# Shaping a minibinder against a PilZ protein

The target is the type IV pilus assembly protein PilZ from Syntrophobotulus glycolicus.

Target sequence: MTNEKRKSERMEYCAAIQCSKVISEGKVKSFDPPVEMKVKNIAPEGLCISALESFEVGSLLKFDMMLKDVWYKEITATIIWTIKNKNTYDYGLHMQYVTGRFGVQIIEMGRQVFKKV

Starting binder sequence: SDLSEEDKELILINFLIQLANSVPSMTREEAERSIESRASYFPSEEDRRLFERVAREFLRELIREANQ

In silico complex, binder last:
């Protein structure tokens, strides 16, 4: 091995998501078992992933992700950009999180609008 | 490929979150177009109208809160 610089630069976060559902253009695609999609980078506001299948910008993904031995379940995100590579697609995901006091209101509304519960 | 009630809830919840996070940085016209575009995910006219009504009522609420 020629140098420690290569090892350091090649240390990767081996994170992946387990995607169970994509809603794209009003069509639902469910995956059982979930499909693994590799994480290329993680930032506070978003996630970049690599996948084999094409999805339109605006598509909604539902997935699980393990970080530091903790499973984060039922995460949702929206595709905000895409780059087509040779055999794969990179997706920029905007993670859905609520700022301010509306979070509980939004969840309660969403569960009631299309069904009486 | 048909939307279940859970799928409809998921679409709505995630859109309202997006709206809440985006209203400070978009015009009302941009928000209205976003509502119409997302409403097209619903094949049923009844569901599209319901989605639009709820989203517009929520948008009005977000704008009111932002002006305080």
């Amino acid at each position: 091995m020629t140098n420690e610089k290569r090892k350091s630069e090649r240390m990767e976060y081996c994170a992946a998501i387990q995607c169970s559902k994509v809603i794209s253009e009003g069509k639902v695609k469910s995956f059982d078992p979930p499909v693994e999609m590799k994480v290329k980078n993680i930032a506070p506001e978003g996630l970049c992933i690599s996948a084999l299948e094409s999805f339109e910008v605006g598509s909604l993904l539902k997935f699980d992700m393990m970080l530091k031995d903790v499973w984060y379940k039922e995460i949702t995100a929206t595709i905000i950009w895409t780059i087509k590579n040779k055999n794969t697609y990179d997706y920029g995901l905007h993670m859905q999180y609520v700022t301010g006091r509306f979070g509980v209101q939004i969840i309660e509304m969403g569960r009631q609008v299309f069904k009486k519960v | 490929s048909d939307l279940s009630e859970e799928d409809k809830e998921l679409i709505l919840i995630n859109f309202l979150i997006q709206l809440a996070n985006s209203v400070p940085s978009m015009t009302r016209e941009e928000a209205e177009r976003s509502i119409e575009s997302r409403a097209s995910y619903f094949p049923s006219e009844e569901d599209r109208r319901l989605f639009e009504r709820v989203a517009r009522e929520f948008l009005r609420e977000l704008i009111r809160e932002a002006n305080q």

All structures and changes in binding described here are computed predictions, not measurements.

## Binder helices 1 and 3

The first variant combines D7E, I11L and L16W, and the modelled interface deteriorates. All three swaps lie in helix 1, where they lengthen an acid, move a hydrophobic branch point and add a bulky ring. Neither this variant nor the starting binder has a reliable position on the target, so contacts cannot explain the loss. The starting binder remains the template, the best design so far and the one from which the next variant is made.

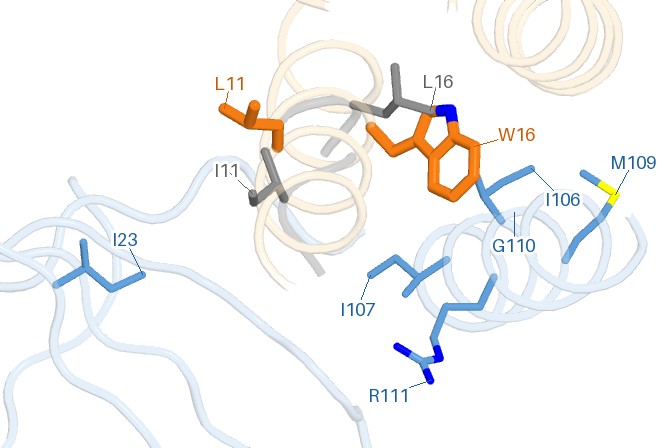
Binder swaps L16W and I11L with target Ile23, Ile106, Ile107 and Met109, with old side chains in gray, new ones in orange and target residues in blue. In every panel, a dashed line is a polar contact in that particular model; the text counts only contacts that most of the models share.

Pairing L50G with L62Y in helix 3 is predicted to diminish binding. Glycine removes a side chain and frees the backbone, which tends to destabilize a helix, while tyrosine needs more room than leucine. Either could matter, but the binder's placement is too uncertain to tell.

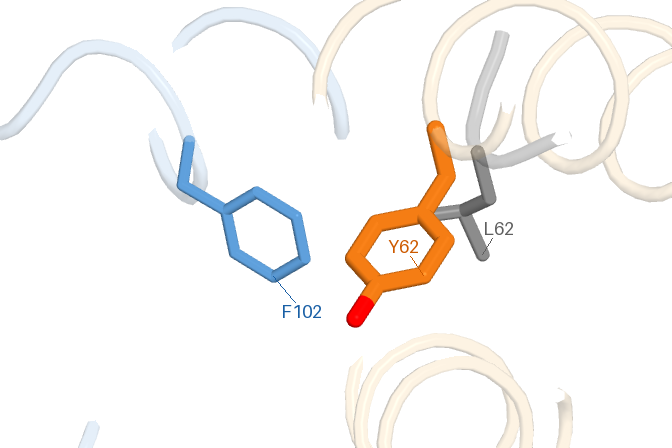
L62Y and target Phe102, with the old binder superimposed on the new pose.

With D7N, R38K and E65Q, one swap in each helix, the modelled interface deteriorates. Two acids become neutral amides, and position 38 keeps its positive charge. Although the shapes change little, the binder's net charge shifts. No dependable contacts show whether that is the cause.

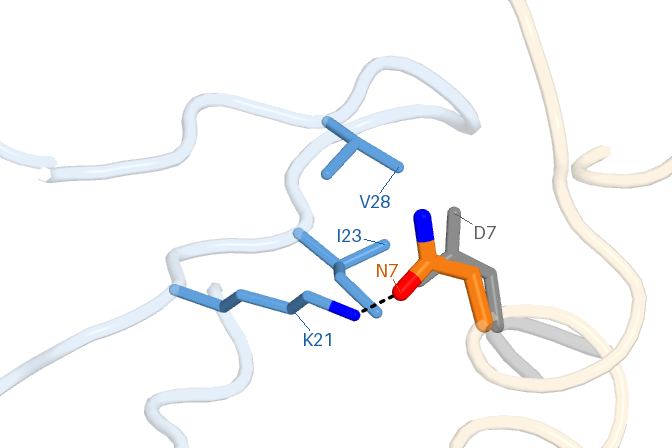
D7N with target Lys21, Ile23 and Val28.

K8L and L12I together are expected to diminish binding. Helix 1 trades a charge for a hydrophobic group and gains a beta-branched residue, a shape that generally suits helices less well than leucine. The added hydrophobic surface does not give this variant a settled place on the target.

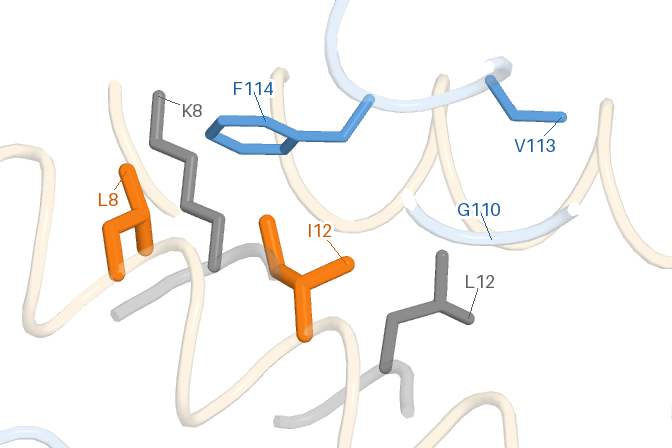
L12I and K8L with target Gly110, Val113 and Phe114.

The next variant carries L10V, N21Y and E65Y, and its modelled interface deteriorates. It shortens a hydrophobic side chain in helix 1 and adds aromatic rings to helices 1 and 3. Tyrosine is common at protein interfaces, but it needs a surface to lie against, and no trustworthy partner emerges for either ring.

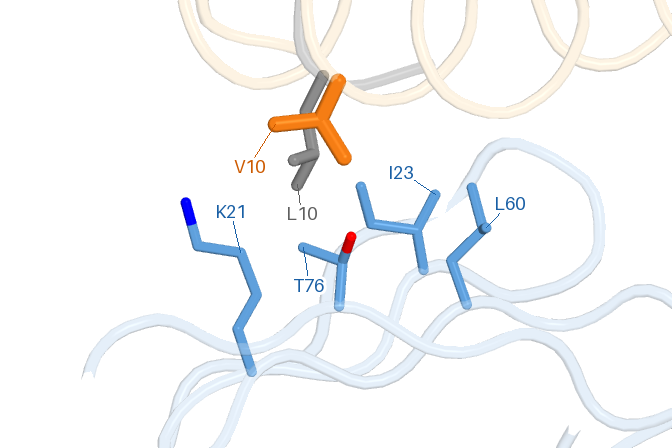
L10V with target Lys21, Ile23, Leu60 and Thr76.

Combining E5Y, D7I and F58Q is predicted to diminish binding. Two acids in helix 1 give way to more hydrophobic residues, while helix 3 loses a ring to a polar amide. With the docking unresolved, the effects of these opposite changes cannot be separated.

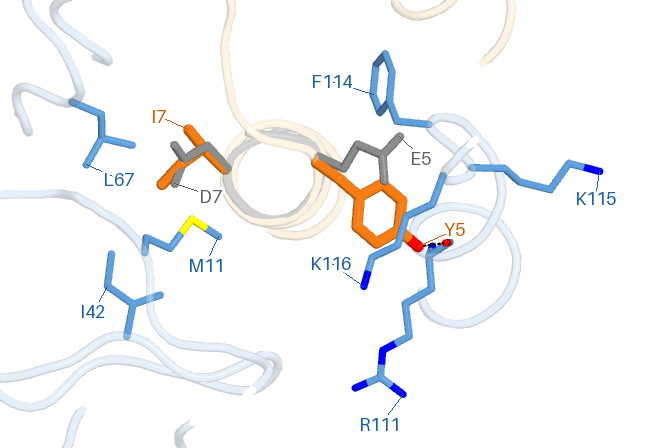
D7I and E5Y with target Arg111, Phe114, Lys115 and Lys116 among the residues drawn, and the old binder overlaid on the new pose.

## Binder helix 2 and the chain ends

When helix 2 receives R38L and Y41N, the modelled interface deteriorates. The positions are about one turn apart, so a single face of the helix loses both a positive charge and an aromatic ring. What that face meets on the target is unclear in both designs.

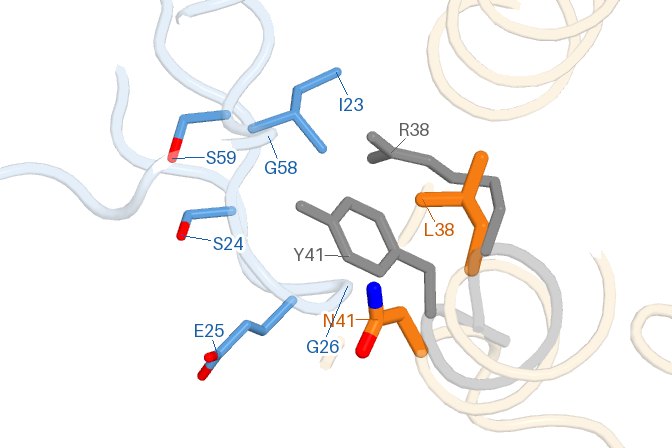
Y41N and R38L with target Ile23, Glu25, Gly26 and Gly58.

E5I with R38H leaves predicted binding about the same. Helix 1 loses an acid, and helix 2 exchanges arginine for the shorter, mostly neutral histidine. A tie between two poorly placed binders says little about either position, and the swaps are not kept.

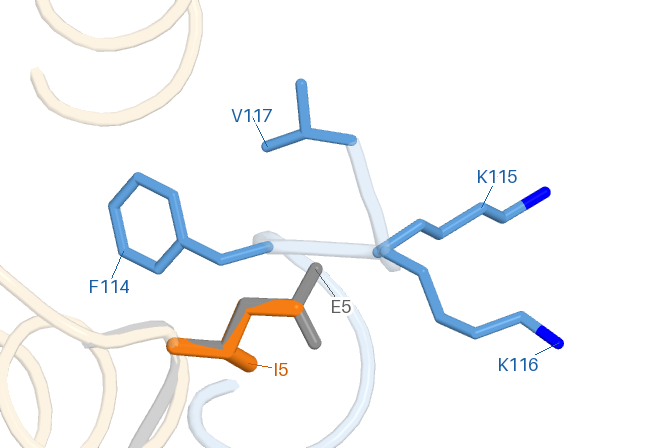
E5I with target Phe114, Lys115, Lys116 and Val117.

L3E, I13V and D47R are together predicted to diminish binding. They put a charge in the binder's N-terminal loop, trim a hydrophobic side chain in helix 1 and reverse a charge in helix 3. There is no reliable geometry from which to assign blame.

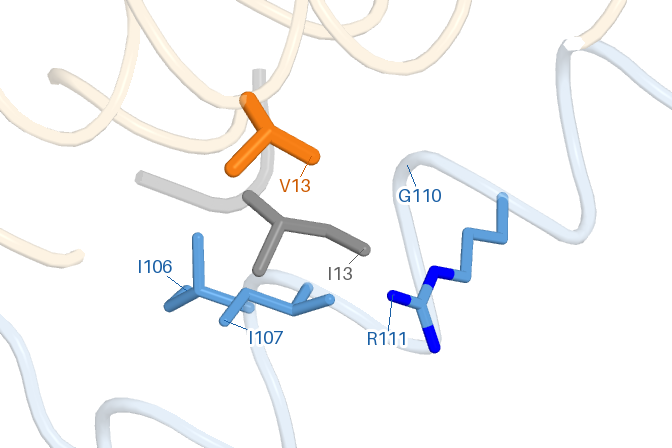
I13V with target Ile106, Ile107, Gly110 and Arg111.

Under L3S and E65D, the modelled interface deteriorates. The binder again loses Leu3 to a polar residue, and helix 3 takes aspartate, a poorer helix former than glutamate. Either might unsettle the fold, though that is an inference from general chemistry, without contacts to support it.

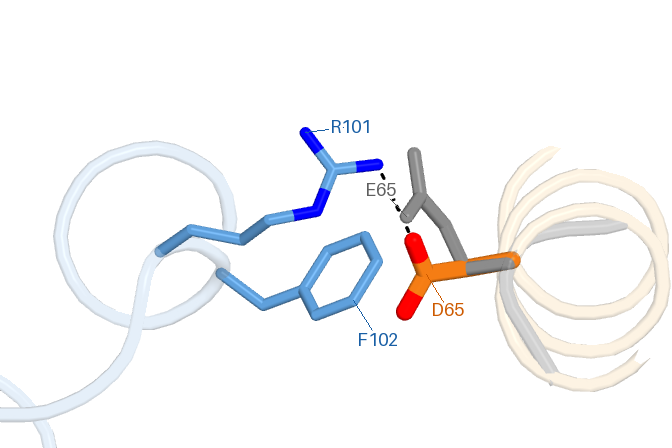
E65D with target Arg101 and Phe102, the old binder being superimposed on the new pose.

S1M plus Y41K is expected to diminish binding. The binder's first residue becomes hydrophobic, and a flexible cation replaces the ring in helix 2. The arrangement of the complex is still uncertain, and the starting sequence remains the template.

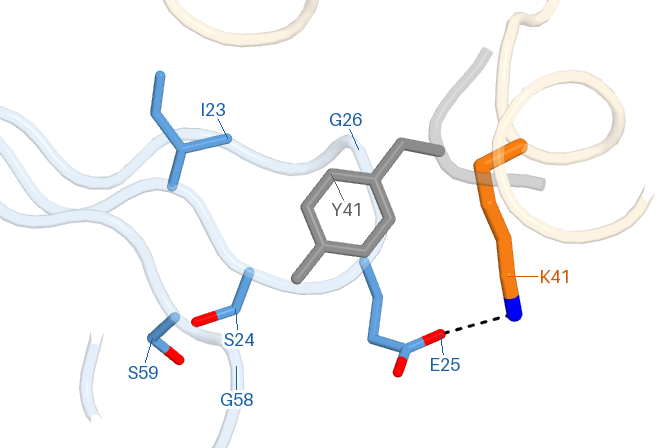
Y41K with target Ser24, Glu25, Gly26 and Gly58.

## Polar and charged positions along helix 1

With E9Q, N14Q and S34K, the modelled interface improves. The binder now takes a defined position, so its contacts can be read. In helix 1, Gln9 lies against target Gly110, Arg111 and Phe114 and forms a hydrogen bond to the backbone of Arg111. Binder Gln14 rests on target Ile23 and Leu60 and hydrogen-bonds to the backbone of Gly58. Lys34, in binder helix 2, makes no lasting contact with the target.

Glutamine can donate a hydrogen bond to a backbone carbonyl, which charged glutamate cannot, and it reaches one carbon farther than asparagine. The two glutamines may therefore pin helix 1 to separate parts of the target, although no variant tests either alone. All three swaps enter the template.

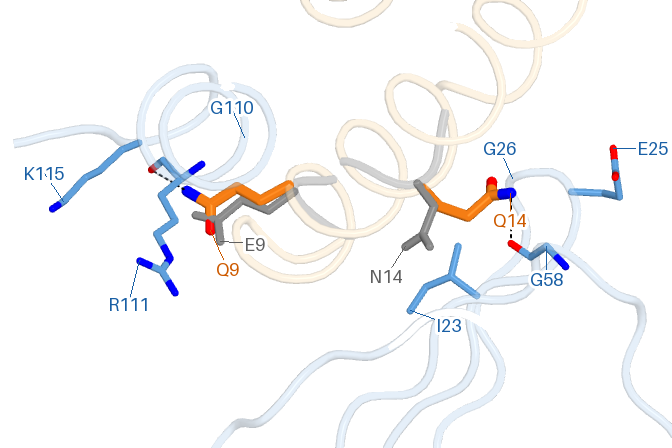
N14Q and E9Q with target Ile23, Gly58, Gly110 and Arg111, and the old binder overlaid on the new pose.

On this template, K8V and D47S are predicted to diminish binding. Before the swaps, Lys8 in helix 1 and Asp47 in helix 3 both touch target Phe114. Afterwards, the binder can no longer be placed reliably. Charged residues can supply packing surface through their carbon atoms, and shortening these two may open up the site around the ring. The template keeps Lys8 and Asp47.

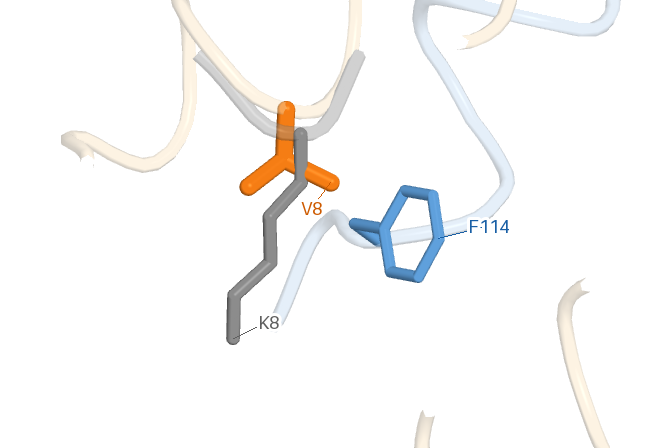
K8V and target Phe114, with the variant superimposed on the template's pose.

## The target's Glu25 loop and C-terminal tail

R38M and L50E come next, and the modelled interface improves. In helix 2, Arg38 lies against target Glu25 and Gly26 and forms a salt bridge with Glu25. Met38 keeps the packing without the bridge, so that charge pair appears dispensable. In helix 3, Glu50 contacts target Val113 and Phe114, as Leu50 does before the swap.

The new contacts arise elsewhere. Binder Gln9 adds a hydrogen bond to the backbone of target Val113, binder Phe51 meets target Phe114, and binder Val54 meets target Met109. This suggests that the binder settles differently against the target's tail and the helix before it, though which swap drives the change is unknown. Both are carried forward.

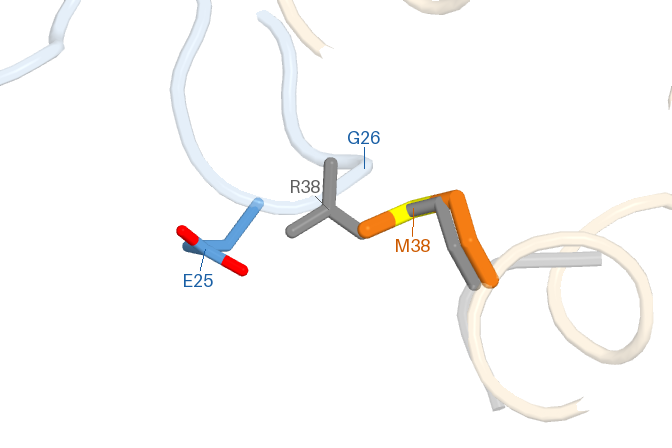
R38M with target Glu25 and Gly26.

## The target's surface from Arg101 to Val113

A20E with V54A leaves the modelled interface essentially level. In helix 1, Ala20 has no consistent partner, whereas the longer Glu20 reaches target Phe102. In helix 3, shrinking Val54 to alanine leaves only glancing contact with target Met109 and Val113. Meanwhile, binder Leu16 picks up target Met109 and binder Glu61 picks up target Phe102, but binder Glu5 loses target Lys115. The gains and losses may cancel, and the template stays as it is.

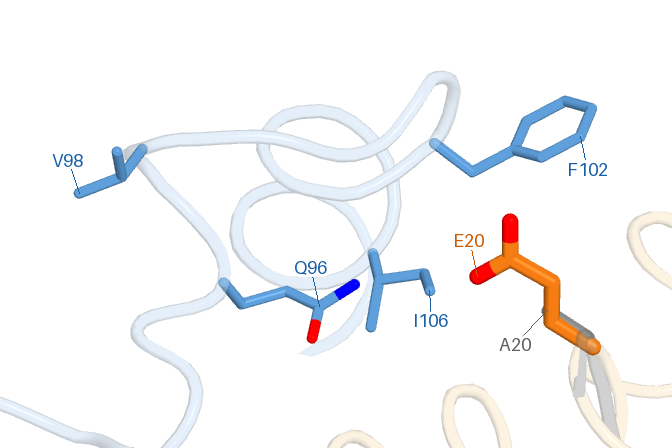
A20E with target Gln96, Val98, Phe102 and Ile106.

The combination of V23F, S37E and V54A is predicted to boost binding. Binder position 23, in a loop, and position 37, in helix 2, have no persistent target contact before or after. Ala54 keeps the valine's contact with target Val113 but gives up Met109, which binder Leu16 now reaches.

Leu16 gains this contact in both variants containing V54A, so the smaller residue may let helix 1 approach the methionine. Only one of those variants comes out ahead, however, so the accompanying swaps seem to matter, in a way the contacts do not explain. The template takes all three swaps.

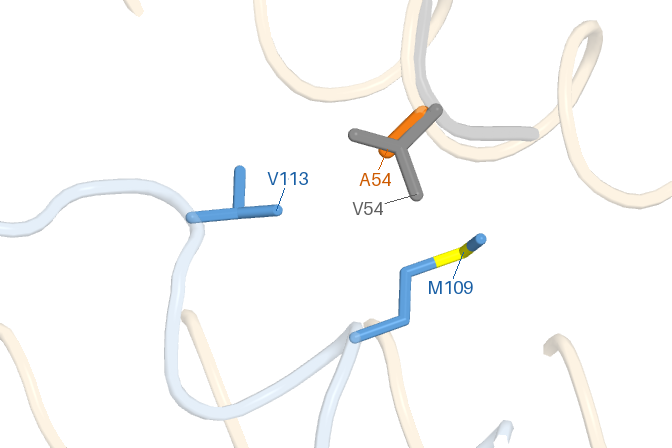
V54A with target Met109 and Val113.

With Y41V and E65A, the modelled interface improves. Tyr41 in helix 2 rests on target Glu25, whereas Val41 only grazes Gly26. Glu65 in helix 3 forms a salt bridge with target Arg101 and leans on Phe102, whereas Ala65 merely brushes Phe102.

Both swaps remove contacts, so the local changes do not account for the gain. Smaller side chains might let the rest of the binder sit better, but size is no general rule here: Y41N and E65D also shorten these residues and belong to variants that fare worse, albeit with other swaps and an earlier template. Val41 and Ala65 are both kept.

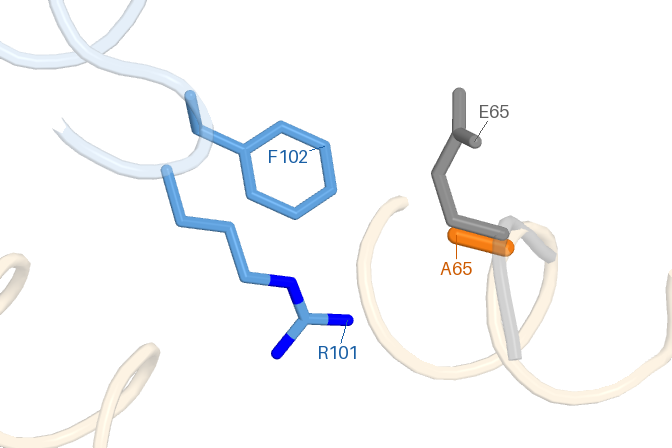
E65A with target Arg101 and Phe102.

## The whole interface

That variant is the best overall. It carries E9Q, N14Q, V23F, S34K, S37E, R38M, Y41V, L50E, V54A and E65A, and its modelled interface is confidently placed and far better than that of the starting binder.

Final binder sequence: SDLSEEDKQLILIQFLIQLANSFPSMTREEAERKIEEMASVFPSEEDRREFERAAREFLRELIRAANQ

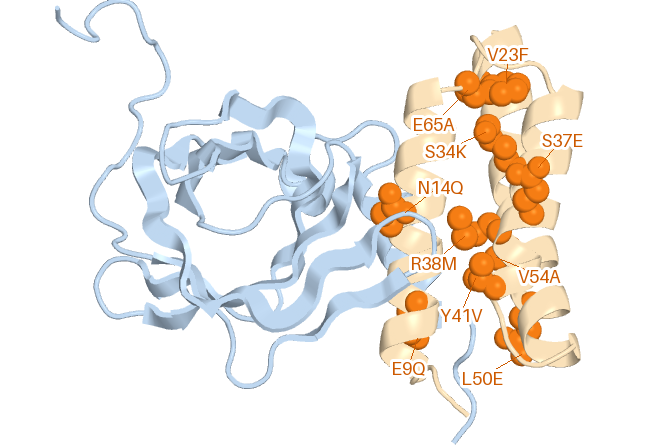
The final complex, with the target in pale blue, the binder in pale orange and side chains that differ from the start as orange spheres.

The predictions favor a helix 1 that combines hydrophobic packing with neutral amides able to reach the target's backbone. Binder Gln9 hydrogen-bonds to the main chain of target Arg111 and Val113, while Gln14 and Gln18 do the same at target Gly58. Around them, the binder's aliphatic Leu10, Ile11, Ile13, Leu16 and Ile17 cover a surface that includes target Ile23, Val28, Leu60, Ile106, Ile107 and Met109. Acids suit the start of this helix, where Glu6 and Asp7 pair with target Lys62 and Lys21, although Glu6 also sits near the like charge of target Glu74.

The favored design also gives two target rings plenty of company. Target Phe114 is surrounded by binder Leu12, Phe42 and Phe51, together with Glu5, Lys8, Asp47 and Glu50, the last of which hydrogen-bonds to its backbone. Target Phe102 meets the binder's hydrophobic Phe58 and Leu62. Beside it, target Arg101 forms hydrogen bonds with the binder's backbone at Ala20 and Phe23. Methionine at binder position 38, valine at 41 and alanine at 54 and 65 fit this arrangement, though none is tested alone.

The predictions argue against shortening binder Lys8 and Asp47 together. More tentatively, they discourage disturbing the hydrophobic residues of helix 1, Phe58 or Leu62, or putting glycine in helix 3, since those swaps appear only in groups and without reliable poses. They give no reason to protect every salt bridge: predicted binding rises in the variants that surrender the bridges to target Glu25 and Arg101.